# Nanobody replacements against a HicA family toxin

Target, a type II toxin-antitoxin system HicA family toxin: MTPLPVVSARRLVEALEKIGYVVDRQRGSHLILRNQNPPHRRLTVPDHKEIAKGTLRAILRQAGLTVEEFQSLL

Starting nanobody: EVKLVESGGGLVQPGGSLRLSCAASGFTFSDAEMGWYRQTPGKQRDLVADIFDDGGTWYGDSVKGRFTISRDNTKNTVYLQMNSLKPEDTAVYYCAALDLDSPGVEYWGQGTQVTVSS

The target site is rich in arginine. Its strands carry R25, R27, R34 and R42 alongside D24, H30, I32 and T44. A loop contributes P38 to R41, and a helix adds T55, A58, I59 and Q62.

All structures and binding outcomes here come from computation, not measurement. Each round makes its replacements in the binder, beginning from the running best. Numbering is sequential along each chain and follows no antibody scheme.

## Round 1: W58F

Problem: With W58F in CDR2, is binding to the target tightened or loosened?

Solution: Loosened, by the look of the prediction. W58 rests against target R34 and H40, while the phenylalanine variant cannot be placed reliably. The smaller ring may offer those side chains too little surface.

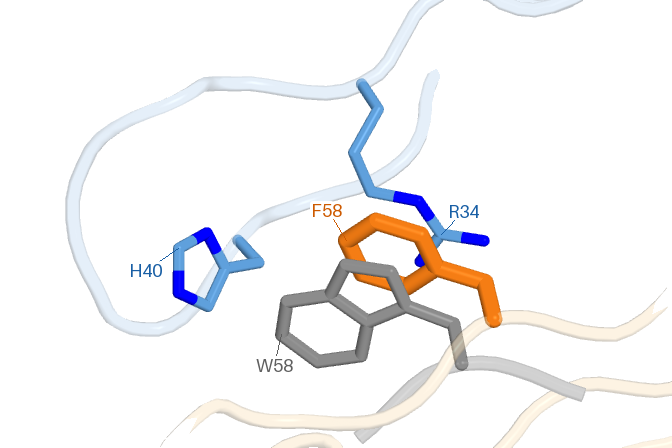
W58F near target R34 and H40, with the old side chain gray, the new one orange and target residues blue. These views use one predicted model apiece and draw its polar contacts as dashes; the text counts only contacts that most of the models share.

## Round 2: P103N

Problem: Which direction does predicted affinity move with P103N in CDR3?

Solution: Downward. P103 nestles among target H30, T44, P46 and T55. Asparagine yields no dependable model of the complex, perhaps because it lacks proline's compact nonpolar ring.

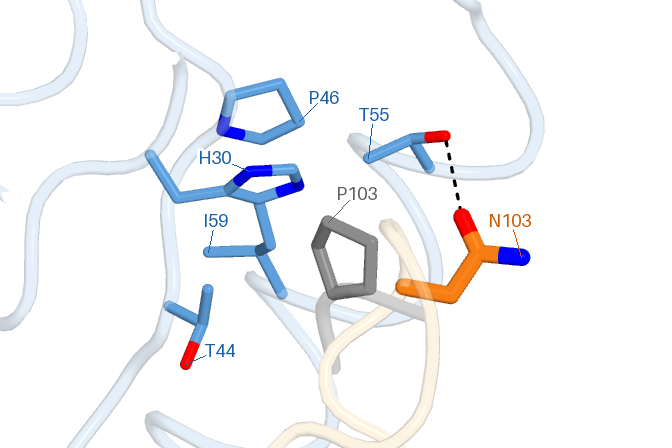
P103N with target H30, T44, P46, T55 and I59.

## Round 3: W58Y

Problem: Would swapping the running best for the W58Y variant improve predicted binding?

Solution: No, it is a setback. The binder's placement becomes uncertain. Tyrosine is aromatic and can donate a hydrogen bond, but apparently cannot stand in for tryptophan's double ring against target R34 and H40.

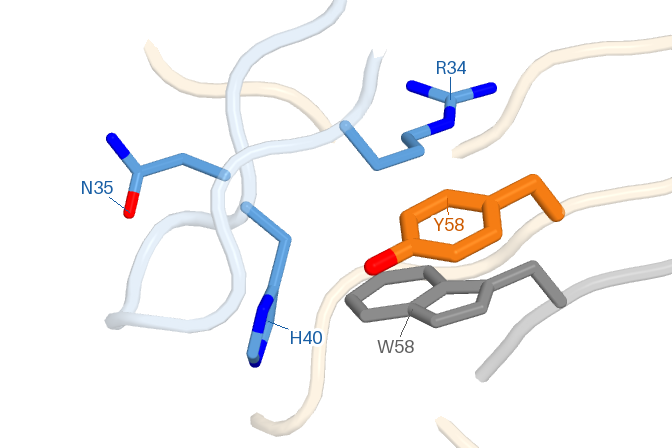
W58Y with target R34, N35 and H40.

## Round 4: P103T

Problem: Does P103T compromise binding relative to the running best?

Solution: Yes, it is predicted to. Proline's fit between the target's strands and helix gives way to an unresolved arrangement. Threonine, like asparagine, adds polarity and frees the backbone, so loop stiffness may matter. The starting design remains the running best.

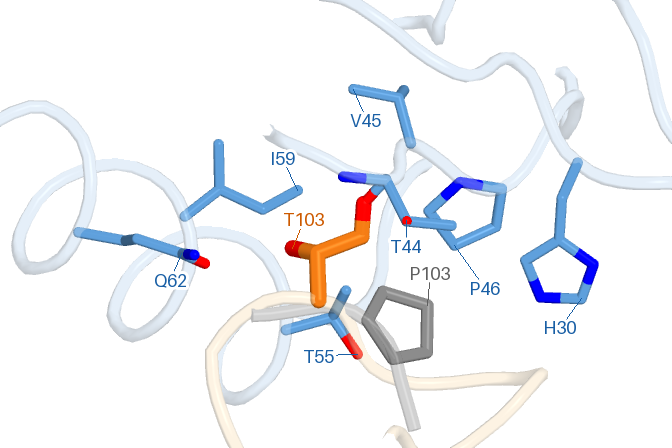
P103T with target residues including H30, T44, P46 and T55.

## Round 5: E33L

Problem: Can you tell whether E33L in CDR1 compromises binding?

Solution: It doesn't; predicted binding strengthens, and E33L is carried forward. A salt bridge to target R42 becomes a packing contact with the same residue. Arginine has a hydrocarbon stem as well as a charged tip, which may explain why leucine suits it.

Elsewhere, binder F52 reaches target I32, and binder D46 and G104 gain hydrogen bonds to target H40 and Q62, respectively. Binder L47 loses touch with R42.

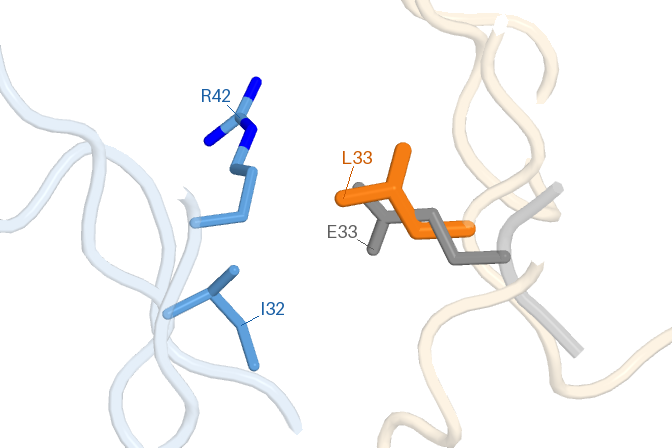
E33L with target I32 and R42.

## Round 6: D101E

Problem: With D101E in CDR3, is binding tightened or loosened?

Solution: Tightened, as modelled, so D101E joins the running best. Both acids form a salt bridge with target R27, and the contacts do not explain the gain. Glutamate's extra reach might let the pair meet with less strain.

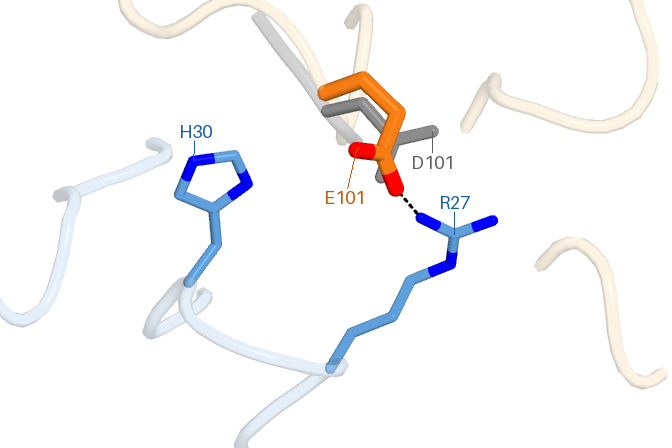
D101E with target R27 and H30.

## Round 7: W58Q

Problem: Which way does computed affinity move with W58Q?

Solution: Steeply downward. Tryptophan's packing against target R34 and H40 is replaced by no trustworthy bound structure. Glutamine has no ring, and with phenylalanine and tyrosine also falling short, this position seems to need a broad aromatic face.

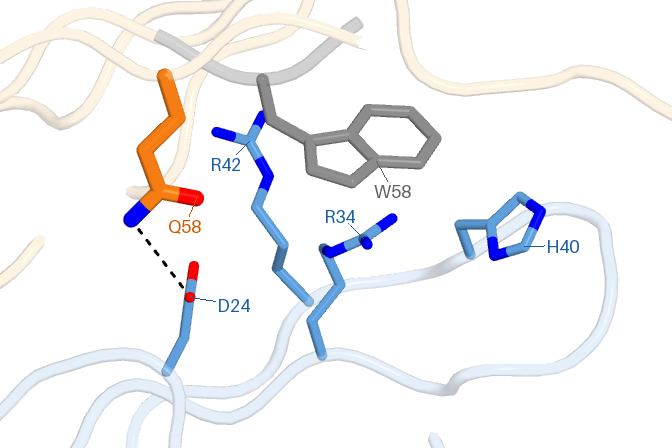
W58Q with target D24, R34, H40 and R42.

## Round 8: L33Y

Problem: Would trading the running best for the L33Y variant improve our binder?

Solution: No, a large setback is predicted. Leucine lies against target R42, whereas the tyrosine variant has no clear docking position. A long, rigid ring may not fit the space leucine occupies.

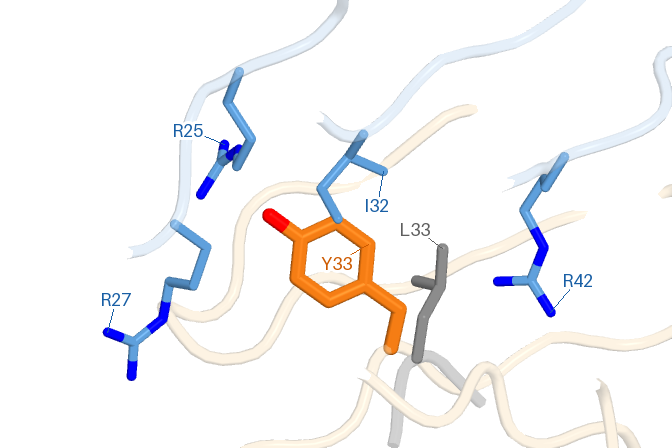
L33Y with target R25, R27, I32 and R42.

## Round 9: E106Q

Problem: Does E106Q in CDR3 compromise binding relative to the running best?

Solution: No, predicted binding roughly matches it, and E106 stays. Glutamate hydrogen-bonds to target Q62 and leans against it, while glutamine only grazes it. Binder Q44 picks up contact with target P39. Either the lost bond contributes little or the new contact offsets it.

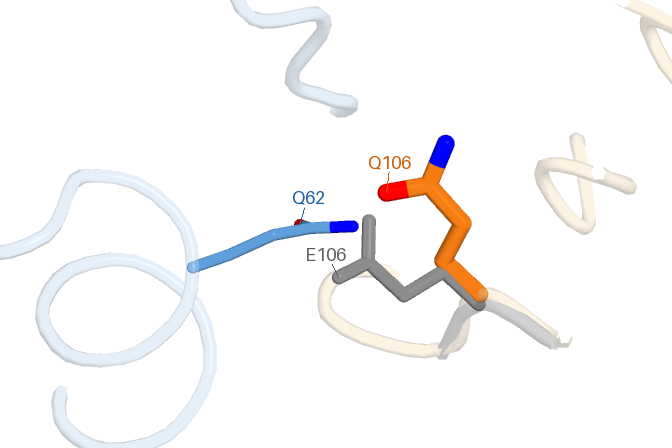
E106Q with target Q62.

## Round 10: L98D

Problem: Is binding compromised by L98D in CDR3?

Solution: Yes, severely, according to the prediction. L98 presses against target R42, and the aspartate variant gives no reliable complex. An acid beside arginine looks attractive, but its charge probably cannot repay the loss of nonpolar packing.

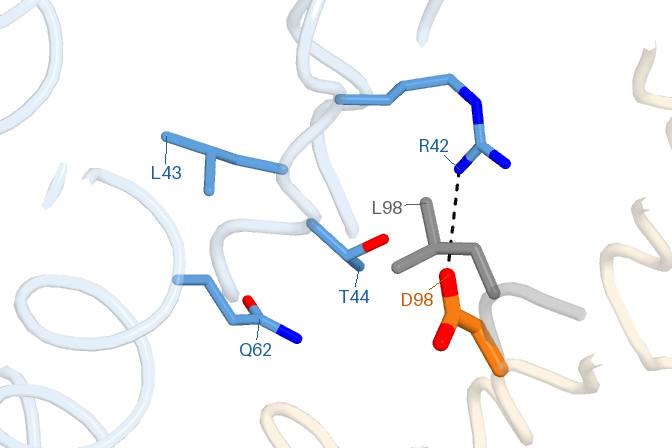
L98D with target R42, L43, T44 and Q62.

## Round 11: L33D

Problem: With L33D, does binding tighten or loosen?

Solution: It loosens greatly in the model. Aspartate keeps leucine's contact with target R42 and adds salt bridges to target R27 and R42. Binder D50 and D99 gain salt bridges too, but binder D31 and D53 lose contacts with R27, and binder F52 leaves R42.

Burying charge means stripping away water, a cost these bridges may not cover. That would also fit leucine's advantage over glutamate.

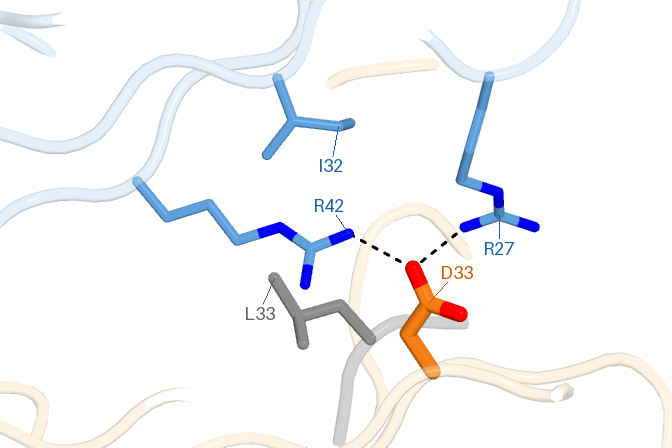
L33D with target R27, I32 and R42.

## Round 12: T28S and F52D

Problem: Which direction does expected affinity move with T28S in CDR1 and F52D in CDR2?

Solution: Sharply downward. Position 28 makes no lasting target contact in either form. F52 covers target R25, I32 and R42; aspartate keeps only the R25 packing and forms salt bridges with target R25 and R27. Binder W58 also slips off target H40. Losing the ring is the likelier cause, though the replacements are not tested separately.

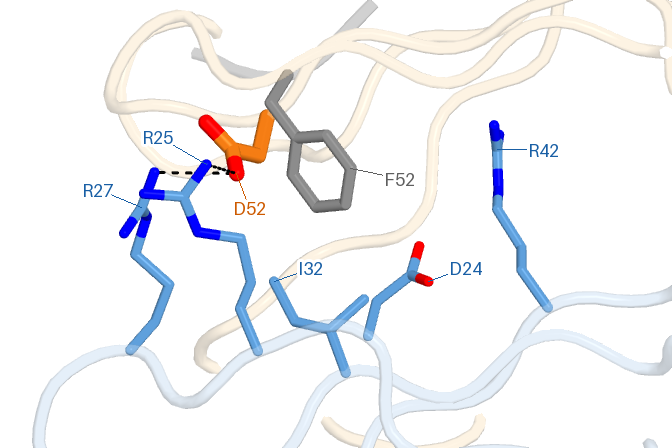
F52D with target D24, R25, R27, I32 and R42.

## Round 13: A32S and F52Y

Problem: Would swapping the running best for a variant with A32S in CDR1 and F52Y improve binding?

Solution: Yes, a large improvement is predicted, and both are carried forward. Neither alanine nor serine at 32 steadily touches the target. Y52 keeps the packing against target R25 and I32, gives up that against R42, and adds packing and a hydrogen bond with target D24. The backbone of binder L33 bonds to R42, while framework Q44 and D46 meet target P39 and P38, respectively.

Tyrosine's hydroxyl plausibly adds a polar anchor without sacrificing the ring, but an indirect contribution from S32 cannot be excluded.

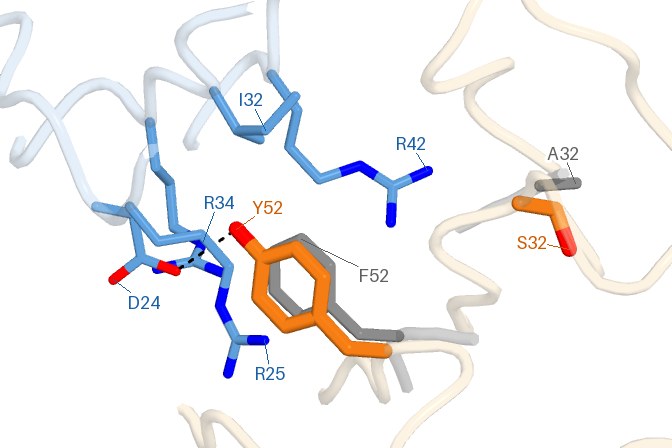
F52Y and A32S with target D24, R25, I32, R34 and R42.

## Round 14: A96Y

Problem: Does A96Y in CDR3 compromise binding relative to the running best?

Solution: No, it is a predicted improvement and is kept. Alanine scarcely reaches target R42, whereas tyrosine lies against it, probably filling spare room. Binder Y52 gains a hydrogen bond to R42, and binder E101 a backbone bond to target H30. Some contacts go, including binder L33's backbone bond to R42.

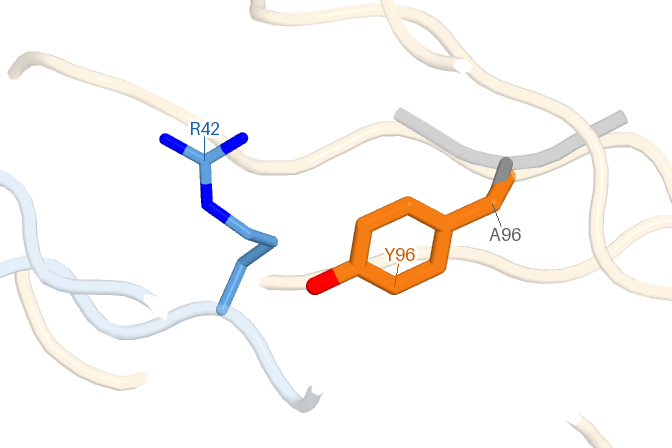
A96Y with target R42.

## Round 15: G104N

Problem: Can you tell whether G104N in CDR3 compromises binding?

Solution: Yes, computed binding is badly compromised. Glycine's backbone hydrogen bond to target Q62 gives way to simple packing, and binder D31, Y37 and D46 lose contacts with target R27, H40 and P38, respectively. Glycine may permit a close approach to the helix that a side chain obstructs.

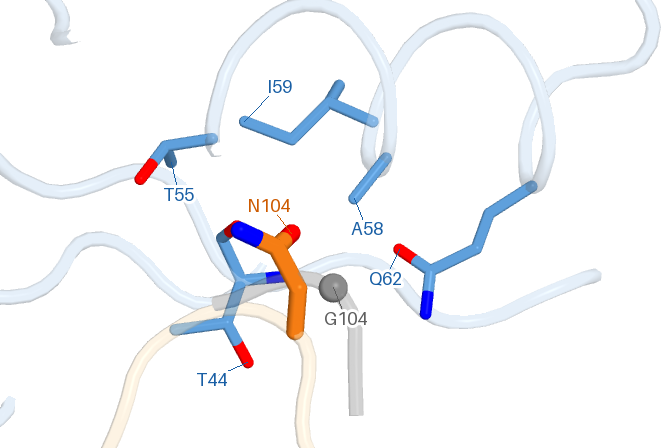
G104N with target T44, T55, A58, I59 and Q62.

## Round 16: Y52D

Problem: With Y52D, is binding tightened or loosened?

Solution: Greatly loosened, by the look of the model, so Y52 stays. Aspartate gains a salt bridge to target R25 but forfeits tyrosine's packing and its hydrogen bonds to target D24 and R42. It also puts negative charge beside D24. Lost ring contacts probably hurt, as in round 12, with repulsion adding to the cost.

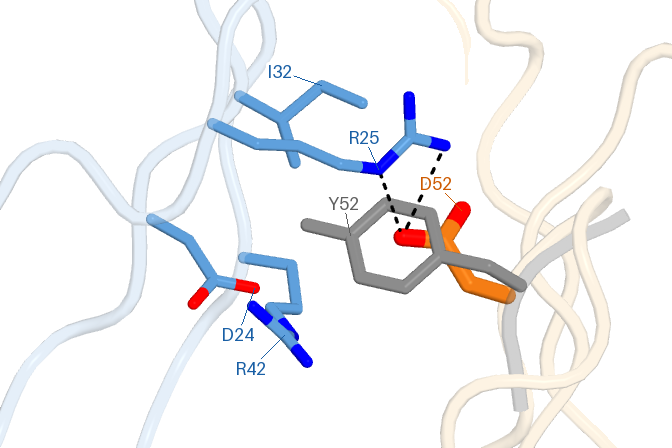
Y52D with target D24, R25, I32 and R42.

## What this target wants from a binder

The overall best design is: EVKLVESGGGLVQPGGSLRLSCAASGFTFSDSLMGWYRQTPGKQRDLVADIYDDGGTWYGDSVKGRFTISRDNTKNTVYLQMNSLKPEDTAVYYCYALDLESPGVEYWGQGTQVTVSS

It carries A32S, E33L, F52Y, A96Y and D101E. Its interface is confidently modelled, and it is predicted to bind far better than the start.

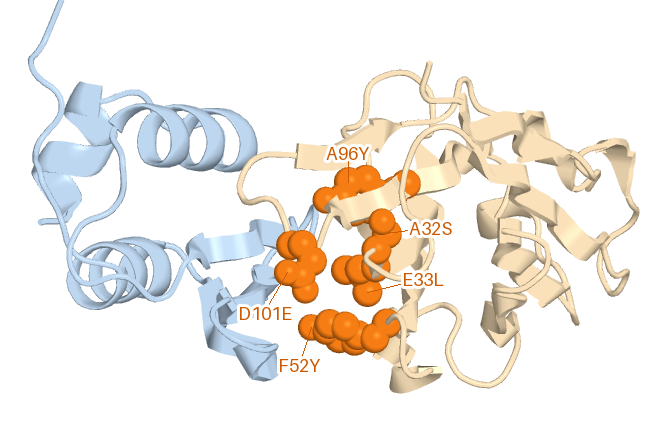
The final complex, with the target pale blue, the binder pale orange and side chains that differ from the start as orange spheres.

The predictions favor packing around target R42, with leucine at binder positions 33 and 98 and tyrosine at 96. They favor tryptophan at 58 against target R34 and H40, and tyrosine at 52, introduced together with S32, against target D24, R25 and I32. Near the target helix they prefer proline at 103 and glycine at 104, while 106 accepts glutamate or glutamine.

Acids have a place facing target R25 and R27, where binder D31, D53, D54 and E101 form salt bridges, and glutamate is preferred to aspartate at 101. Binder D50 likewise pairs with target R42, and framework residues hold the target loop, though these positions are untested.

The predictions disfavor tyrosine at 33, smaller side chains at 58, and aspartate at 33, 52 or 98. Even on this arginine-rich surface, they favor keeping a well-fitted leucine or aromatic ring over trading it for a negative charge.